A nanobody against Ah24

The surface this nanobody covers is a stretch of beta strands and neighboring loops on Ah24, a protein from the plant order Caryophyllales. All structures and binding effects here are predicted by computation, and none is measured in a laboratory.

The target sequence is MAEIEAQVYSVEDKNADHDKIKSDSKAKASNTVDLRTSCTNLTAKLVRRLEKEHFWAGRAVTVLSAIAPGTYGVPTQRGELPAGVKWGVAYADGPDSTARKWVVAFDTAAQKAYAEAGPTGPIDWNVVEVKLGFSGSKTEVEDPILGGKCTDEIDGLNAWATFR

The starting nanobody is QVQLQESGGGLVQAGGSLRLSCAASGSDSIFEYMGWYRQAPGKQRELVAHSTSDGETNYADSVKGRFTISRDNAKNTVYLQMNSLKPEDTAVYYCNALLEPRRGEFVRYWGQGTQVTVSS

Backbone model:
């Protein structure tokens, strides 16, 4: 089964349809929702998806495997009301234990966005879900040890994540 | 209005050093990236180095170990220390800066360029 890869664009291509595409909220069945998640890499290194995306609700429509410095992609997810889309993904800037990791998670039904930054390592998605449950619609985080930063946000069926 | 002003270019003997500076004016915000590209006659413009707002750096392979980028966020200024210069480093060097004035909107600015000539 082939994954559909989201395209990656330079950040200065500010016409990445973020505003225009979001007007199509009635595309499929009346109970179906699509989340568009804009992921931007403002670090100095390539970041790669650390593992398969995690879904509590919904599924991936497109995936974003890697993000070069100064680029972004918009992977999309689909779910059904009332649960909508609830998911998380992690990126890392290298394969070893000295690499930085960014984890982001979103819940469309509750309008919550969670982020964390730290060293690479296993991800306990049950813990991430609990933390997502305590989040607002925006999270800003900085790892004081490795210096990774993440801001993420959700507004309706649009989500953003920025890795620094 | 954002403007980038380069300085420090010139003529130098192979093995010598130069320090380029680029000051940004017209923005109170810290730039996401500040850095340098270069273009030699007959070649495409290429990235030399850039620095993130947090001081992380990225270098072209051809300059690693010889060039050092640094930045002073308080002055909105980026520097390129170029050591062990070679004739193949001869090019016009352009300052470049990336700004995010609004969430998800990015603008890239360029300086006018400064000539670096390395004689053998």
């Amino acid at each position: 089964m082939a994954e559909i890869e989201a395209q990656v664009y330079s950040v200065e291509d500010k016409n990445a349809d973020h505003d225009k595409i979001k007007s199509d909220s009635k595309a499929k069945a009346s109970n179906t929702v699509d989340l568009r998640t804009s992921c931007t890499n403002l670090t100095a290194k390539l970041v790669r998806r650390l593992e398969k995306e995690h879904f509590w609700a919904g599924r991936a429509v497109t995936v974003l495997s890697a993000i070069a410095p100064g680029t972004y992609g918009v992977p999309t997810q689909r779910g059904e009301l009332p649960a909508g889309v609830k998911w998380g993904v992690a990126y890392a800037d290298g394969p070893d234990s000295t690499a930085r990791k960014w984890v982001v998670a979103f819940d469309t039904a509750a309008q919550k966005a969670y982020a964390e930054a730290g060293p690479t390592g296993p991800i306990d998605w049950n813990v991430v879900e609990v933390k997502l449950g305590f989040s607002g619609s925006k999270t800003e985080v900085e790892d004081p040890i490795l210096g990774g930063k993440c801001t993420d946000e959700i507004d309706g069926l649009n989500a953003w994540a920025t890795f620094r | 209005q954002v403007q980038l002003q380069e300085s420090g270019g010139g003529l130098v003997q192979a093995g010598g050093s130069l320090r380029l500076s680029c000051a940004a004016s017209g923005s109170d915000s810290i730039f996401e990236y500040m850095g340098w590209y270069r273009q030699a006659p007959g070649k495409q413009r290429e990235l030399v180095a850039h620095s993130t707002s947090d001081g992380e750096t990225n270098y072209a392979d051809s300059v690693k170990g010889r060039f050092t980028i640094s930045r002073d966020n308080a002055k909105n200024t980026v520097y390129l220390q170029m050591n062990s210069l070679k004739p193949e480093d001869t090019a016009v060097y352009y300052c470049n800066a990336l700004l995010e004035p609004r969430r998800g909107e990015f603008v890239r600015y360029w300086g006018q360029g400064t000539q670096v000539t390395v004689s053998s």

Numbering runs sequentially along each chain, without an antibody scheme. Each trial alters the working design, the best nanobody so far, and is compared with it.

Trial 1, Arg103Lys + Phe106Ile, is strongly disfavored by the calculation. In CDR3, Arg103 pairs with the target's Glu153 and rests on its Trp160, while Phe106 covers the target's Val11, Thr40 and Leu42. The variant has no reliable binding pose, and neither substitution can be singled out.

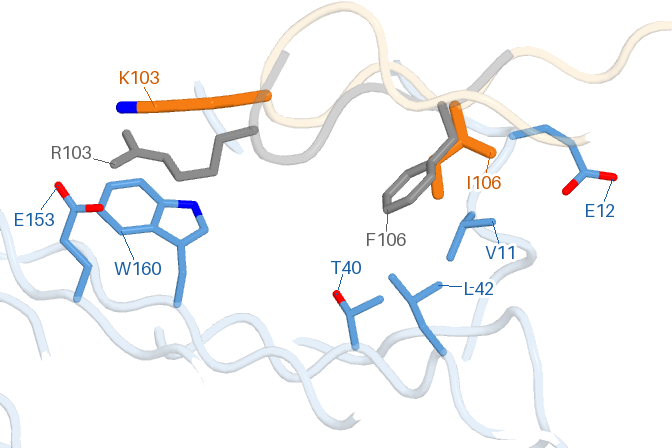
Arg103Lys + Phe106Ile on the earlier pose near the target's Leu42, Glu153 and Trp160, with old side chains gray, new ones orange and target residues blue. Here and below, any dashes link polar atoms that lie close in one sampled model; some don't hold up in repeat predictions, and the text doesn't count them.

Trial 2, Thr52Met + Thr57Ile, is predicted to impair binding severely. In CDR2, Thr52 sits against the target's Thr43 and Ala44, and Thr57 only grazes Ala44. Larger side chains may crowd this loop, but no dependable pose emerges to tell us.

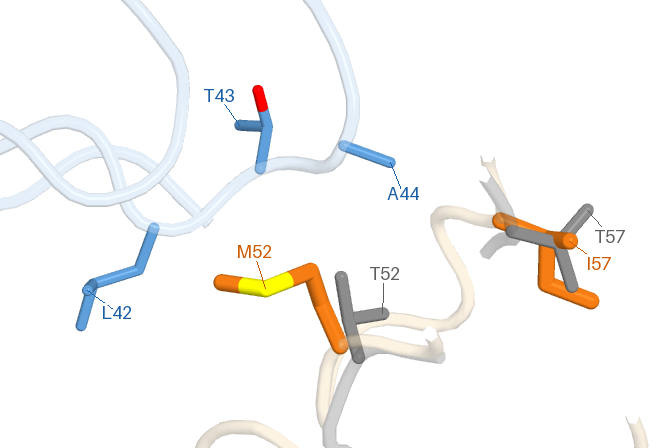
Thr52Met + Thr57Ile on the earlier pose, beside the target's Thr43 and Ala44.

Trial 3, Tyr33Met, is predicted to be harmless, with no real gain. In CDR1, Tyr33 lies on the target's Leu42, Pro69 and Gly70 and hydrogen-bonds to the backbone of Thr43 and Gly70. Methionine keeps only the packing, suggesting those bonds are dispensable. We keep tyrosine.

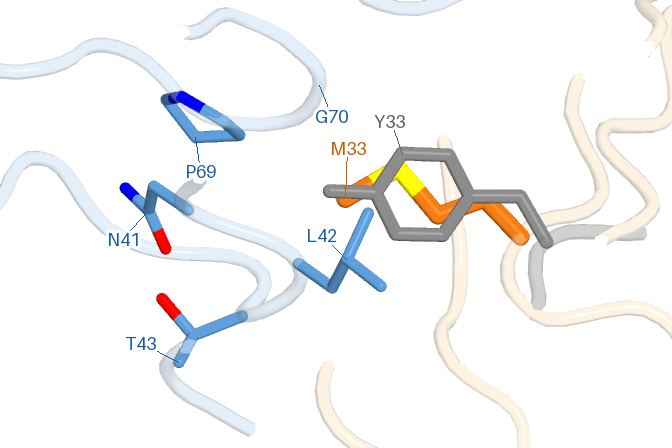
Tyr33Met beside the target's Leu42, Pro69 and Gly70.

Trial 4, Asp54Gly, is predicted to improve binding. This CDR2 position gives up a salt bridge with the target's Lys149, and glycine makes no lasting contact. However, the binder's Glu56 now touches the target's Ala44, and its Phe106 reaches the target's Lys14. Perhaps a more flexible loop lets the nanobody settle better. Gly54 joins the working design.

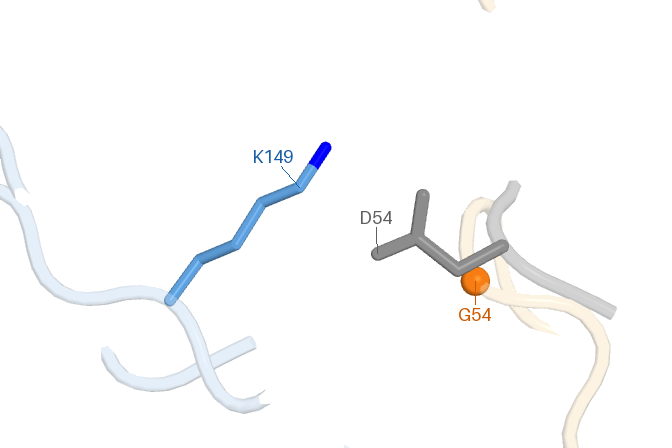
Asp54Gly near the target's Lys149.

In trial 5, Tyr33Asp is predicted to be very damaging. Tyrosine's packing and backbone hydrogen bonds give way to an uncertain pose. A short, charged side chain is probably costly to bury against the target's Leu42.

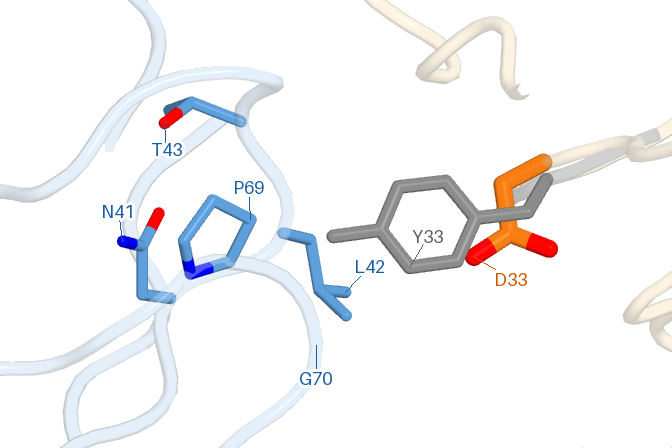
Tyr33Asp on the earlier pose, by the target's Leu42 and Gly70.

Trial 6, Arg103Leu + Phe106Ile, is favored by the calculation. Leu103 loses the salt bridge but lies across the target's Thr151, Asp152, Glu153 and Trp160, a surface that seems to welcome nonpolar packing despite its acids. Ile106 keeps the target's Val11 and Thr40 while releasing Lys14 and Leu42. The binder's Glu100 gains contact with the target's Leu42 and a hydrogen bond to Thr162, though the binder's Arg108 loses its salt bridge with the target's Glu12. Both substitutions carry forward and share the credit.

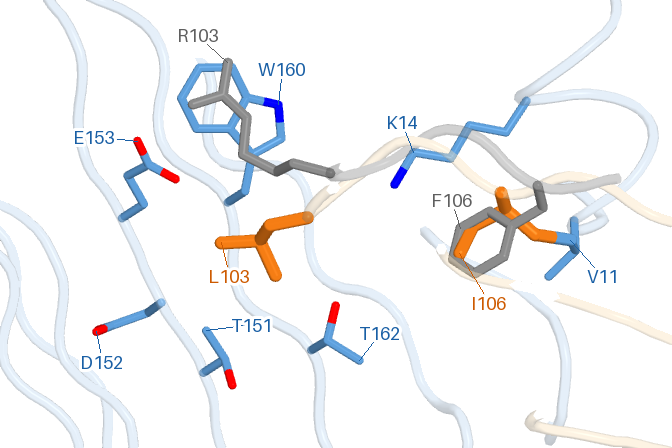
Arg103Leu + Phe106Ile with the target's Val11, Thr151, Glu153 and Trp160.

Trial 7, Tyr33Ser, is predicted to be very harmful. No trustworthy pose remains. Serine retains a hydroxyl, but is probably too small to cover the target's Leu42, Pro69 and Gly70 as tyrosine does.

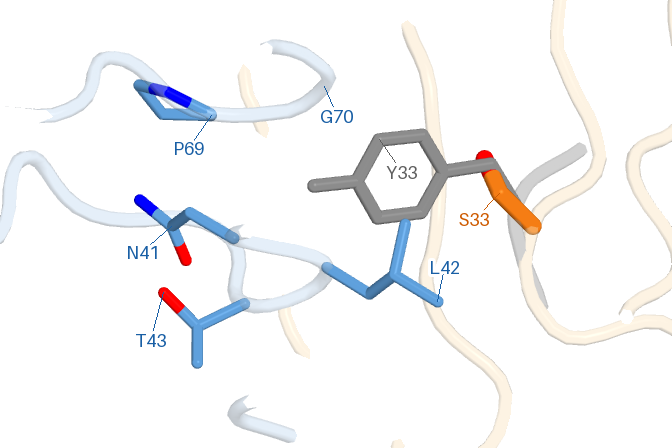
Tyr33Ser near the target's Leu42, Pro69 and Gly70.

In trial 8, Leu103Ser is heavily disfavored by the calculation. Leucine's packing from the target's Thr151 across to Trp160 is replaced by no convincing pose. Serine likely offers too little hydrocarbon surface.

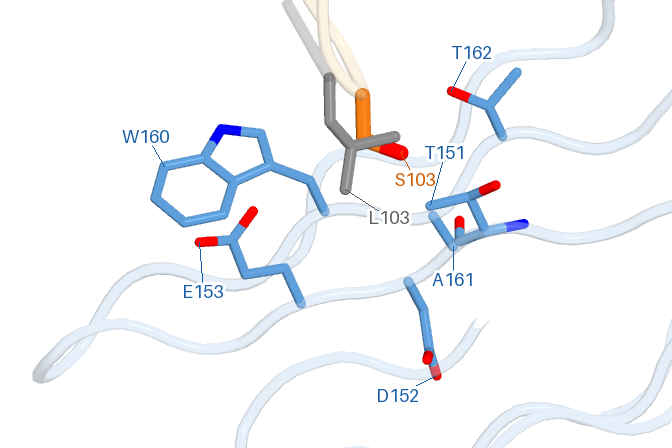
Leu103Ser on the earlier pose, facing the target's Glu153 and Trp160.

Trial 9, Leu98Gly + Leu103Gln, is predicted to impair binding sharply. In CDR3, Leu98 touches the target's Val11 and Leu42, and Leu103 its Trp160. Deleting one side chain and making the other polar leaves the pose unresolved, and either loss could be responsible.

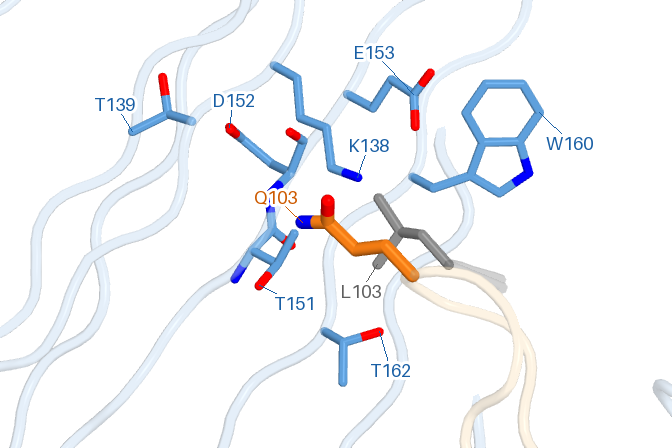
Leu103Gln on the earlier pose, near the target's Glu153 and Trp160.

For trial 10, Glu56Asp + Leu103Arg, the prediction is severe damage to binding. The binder's Glu56 forms a salt bridge with the target's Arg100, which the shorter aspartate may struggle to reach. Arginine served at 103 earlier, but with phenylalanine at 106. Without a reliable pose, we cannot separate these effects.

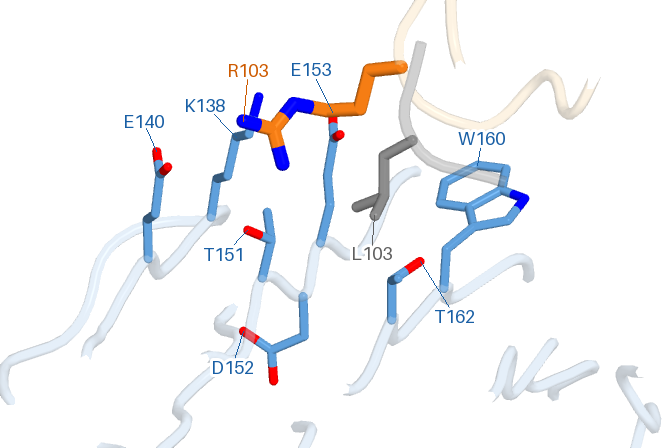
Leu103Arg on the earlier pose, near the target's Glu153 and Trp160.

Trial 11, Gly104Arg, is predicted to be highly damaging. This CDR3 glycine only brushes the target's Lys14, Trp160 and Thr162, and the variant cannot be placed with confidence. Such light contacts do not explain the result.

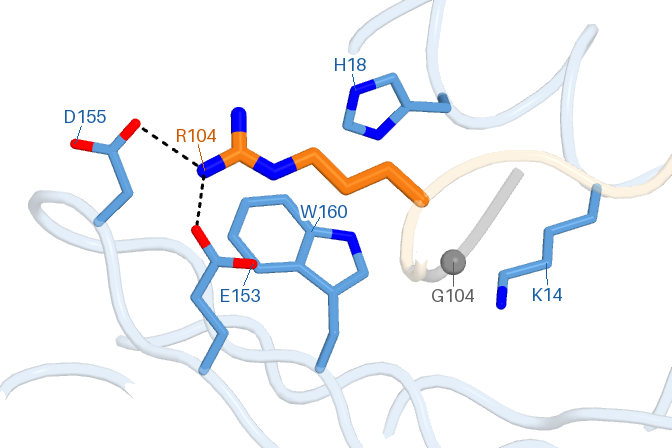
Gly104Arg near the target's Lys14, Glu153 and Trp160.

Trial 12, Gly104Asp, is strongly disfavored by the calculation too, again without a dependable pose. Since opposite charges fare alike, the loop may need glycine's small size or backbone freedom.

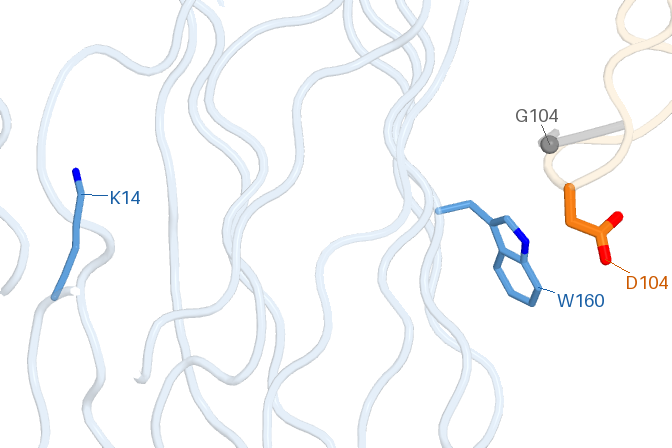
Gly104Asp beside the target's Lys14 and Trp160.

Trial 13, Tyr33Phe + Asn58Trp, is predicted to be advantageous. Phe33 sheds the backbone hydrogen bonds but stays on the target's Leu42, Pro69 and Gly70. In CDR2, Asn58 only skims the target's Ala44, whereas Trp58 rests against it. The binder's His50 also gains the target's Pro69, and its Leu98 gains Gly70. The added packing may explain the benefit, which we cannot divide between the substitutions. Both enter the working design.

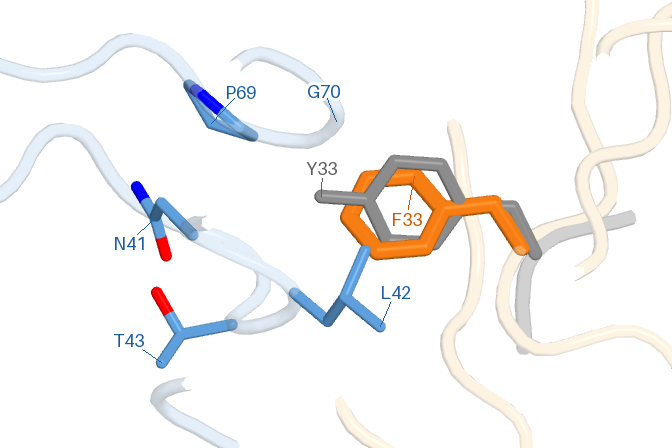
Tyr33Phe by the target's Leu42, Pro69 and Gly70.

In trial 14, Phe33Gln is predicted to impair binding greatly, and the pose becomes uncertain. Glutamine is about as long as methionine, so its polar amide, more than its reach, probably suits the target's Leu42 and Pro69 poorly.

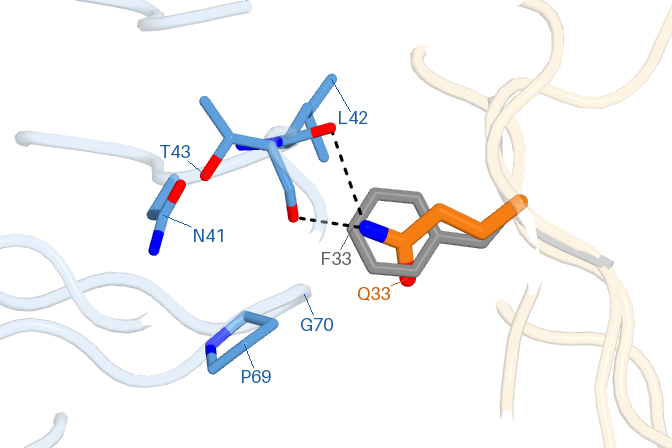
Phe33Gln near the target's Leu42, Pro69 and Gly70.

Trial 15, Arg108His, is predicted to be very harmful. In CDR3, Arg108 lies against the target's Glu12 and hydrogen-bonds to the backbone of its Gly70. Histidine holds no steady contact, plausibly because it is too short.

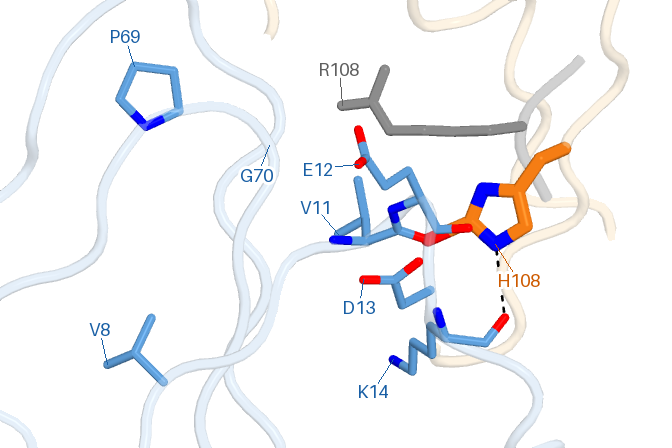
Arg108His near the target's Glu12 and Gly70.

Trial 16, Glu32Lys + Glu56Trp, is sharply disfavored by the calculation. Glu32 in CDR1 touches the target's Leu42 and pairs with its Arg164, while Glu56 pairs with its Arg100. No credible pose remains. Neither replacement can form those salt bridges, and lysine may repel Arg164, but the individual costs are unknown.

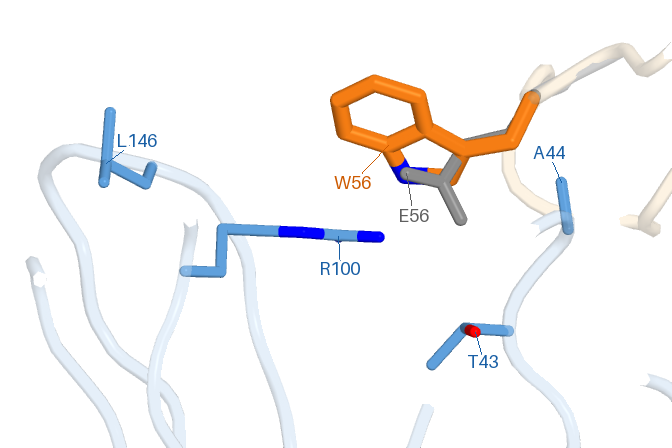
Glu56Trp on the earlier pose, near the target's Ala44 and Arg100.

Trial 17, Leu98Gln + Arg108Lys, is predicted to do major damage. Both original residues meet the target's Gly70, leucine by packing and arginine by a hydrogen bond. The variant's pose is unreliable. Glutamine adds polarity and lysine lacks arginine's broad hydrogen-bonding tip, so either could matter.

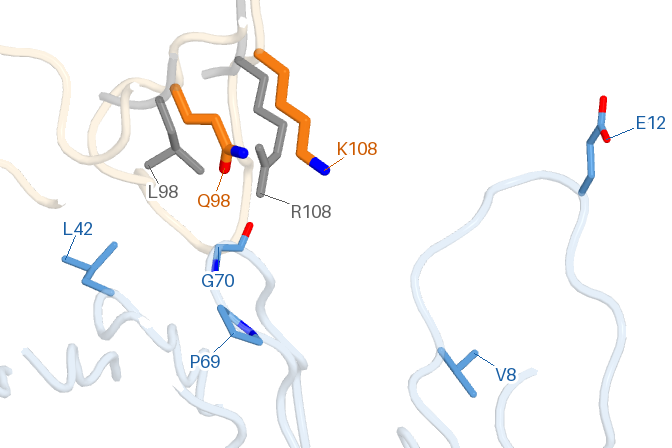
Leu98Gln + Arg108Lys near the target's Glu12, Pro69 and Gly70.

Trial 18, Phe33Met, is predicted to be helpful. Methionine covers the same target residues, Leu42, Pro69 and Gly70, and the binder's Thr52 regains contact with the target's Thr43. A flexible chain may fit more closely than a ring. Methionine made no difference in trial 3, but there it replaced tyrosine in a different background. We keep Met33.

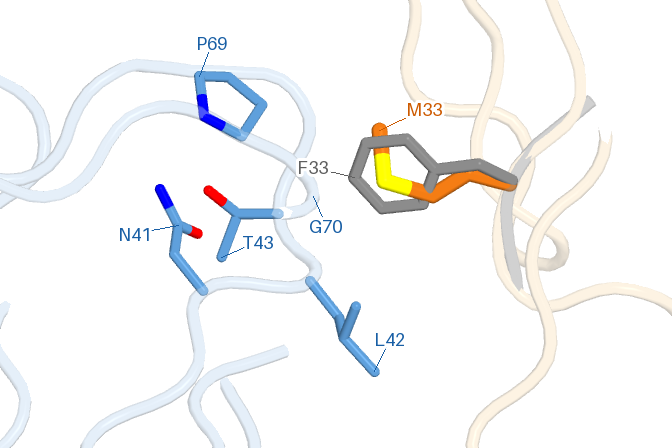
Phe33Met against the target's Leu42, Pro69 and Gly70.

The best design overall carries Tyr33Met + Asp54Gly + Asn58Trp + Arg103Leu + Phe106Ile. It is predicted to bind far better than the start, with a confidently modelled interface.

Its sequence is QVQLQESGGGLVQAGGSLRLSCAASGSDSIFEMMGWYRQAPGKQRELVAHSTSGGETWYADSVKGRFTISRDNAKNTVYLQMNSLKPEDTAVYYCNALLEPRLGEIVRYWGQGTQVTVSS

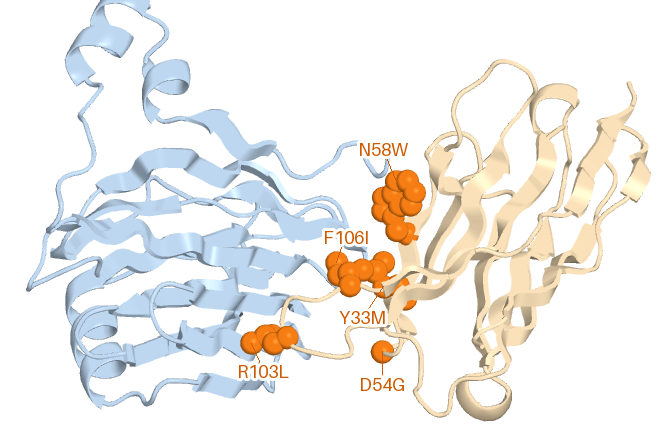
The final complex, with the target pale blue, the binder pale orange and side chains that differ from the start as orange spheres.

So what does Ah24 want from a binder? The predictions favor a sizable, largely nonpolar side chain at binder position 33, over the target's Leu42, Pro69 and Gly70, with methionine preferred in the final setting. They favor leucine at 103, against the target's Trp160, together with isoleucine at 106, which ends up on the target's Thr40, Thr71 and Tyr72. Tryptophan at 58, on the target's Ala44, belongs to the favored combination, although it is never tested alone.

Around this packing, the favored design keeps binder Glu32 and Glu100 paired with the target's Arg164, and binder Glu56 with the target's Arg100. Its Leu98 and Arg108 meet the target's Gly70, and its Thr52 rests on the target's Thr43 and Ala44. Of these, only Arg108 is tested alone, and the calculation prefers it to histidine. Glycine is favored at both 54 and 104.

The predictions argue against small or strongly polar side chains at 33, serine at 103 and charged residues at 104. They also suggest that not every salt bridge is worth keeping, since those to the target's Lys149 and Glu153 both disappear as modelled binding improves.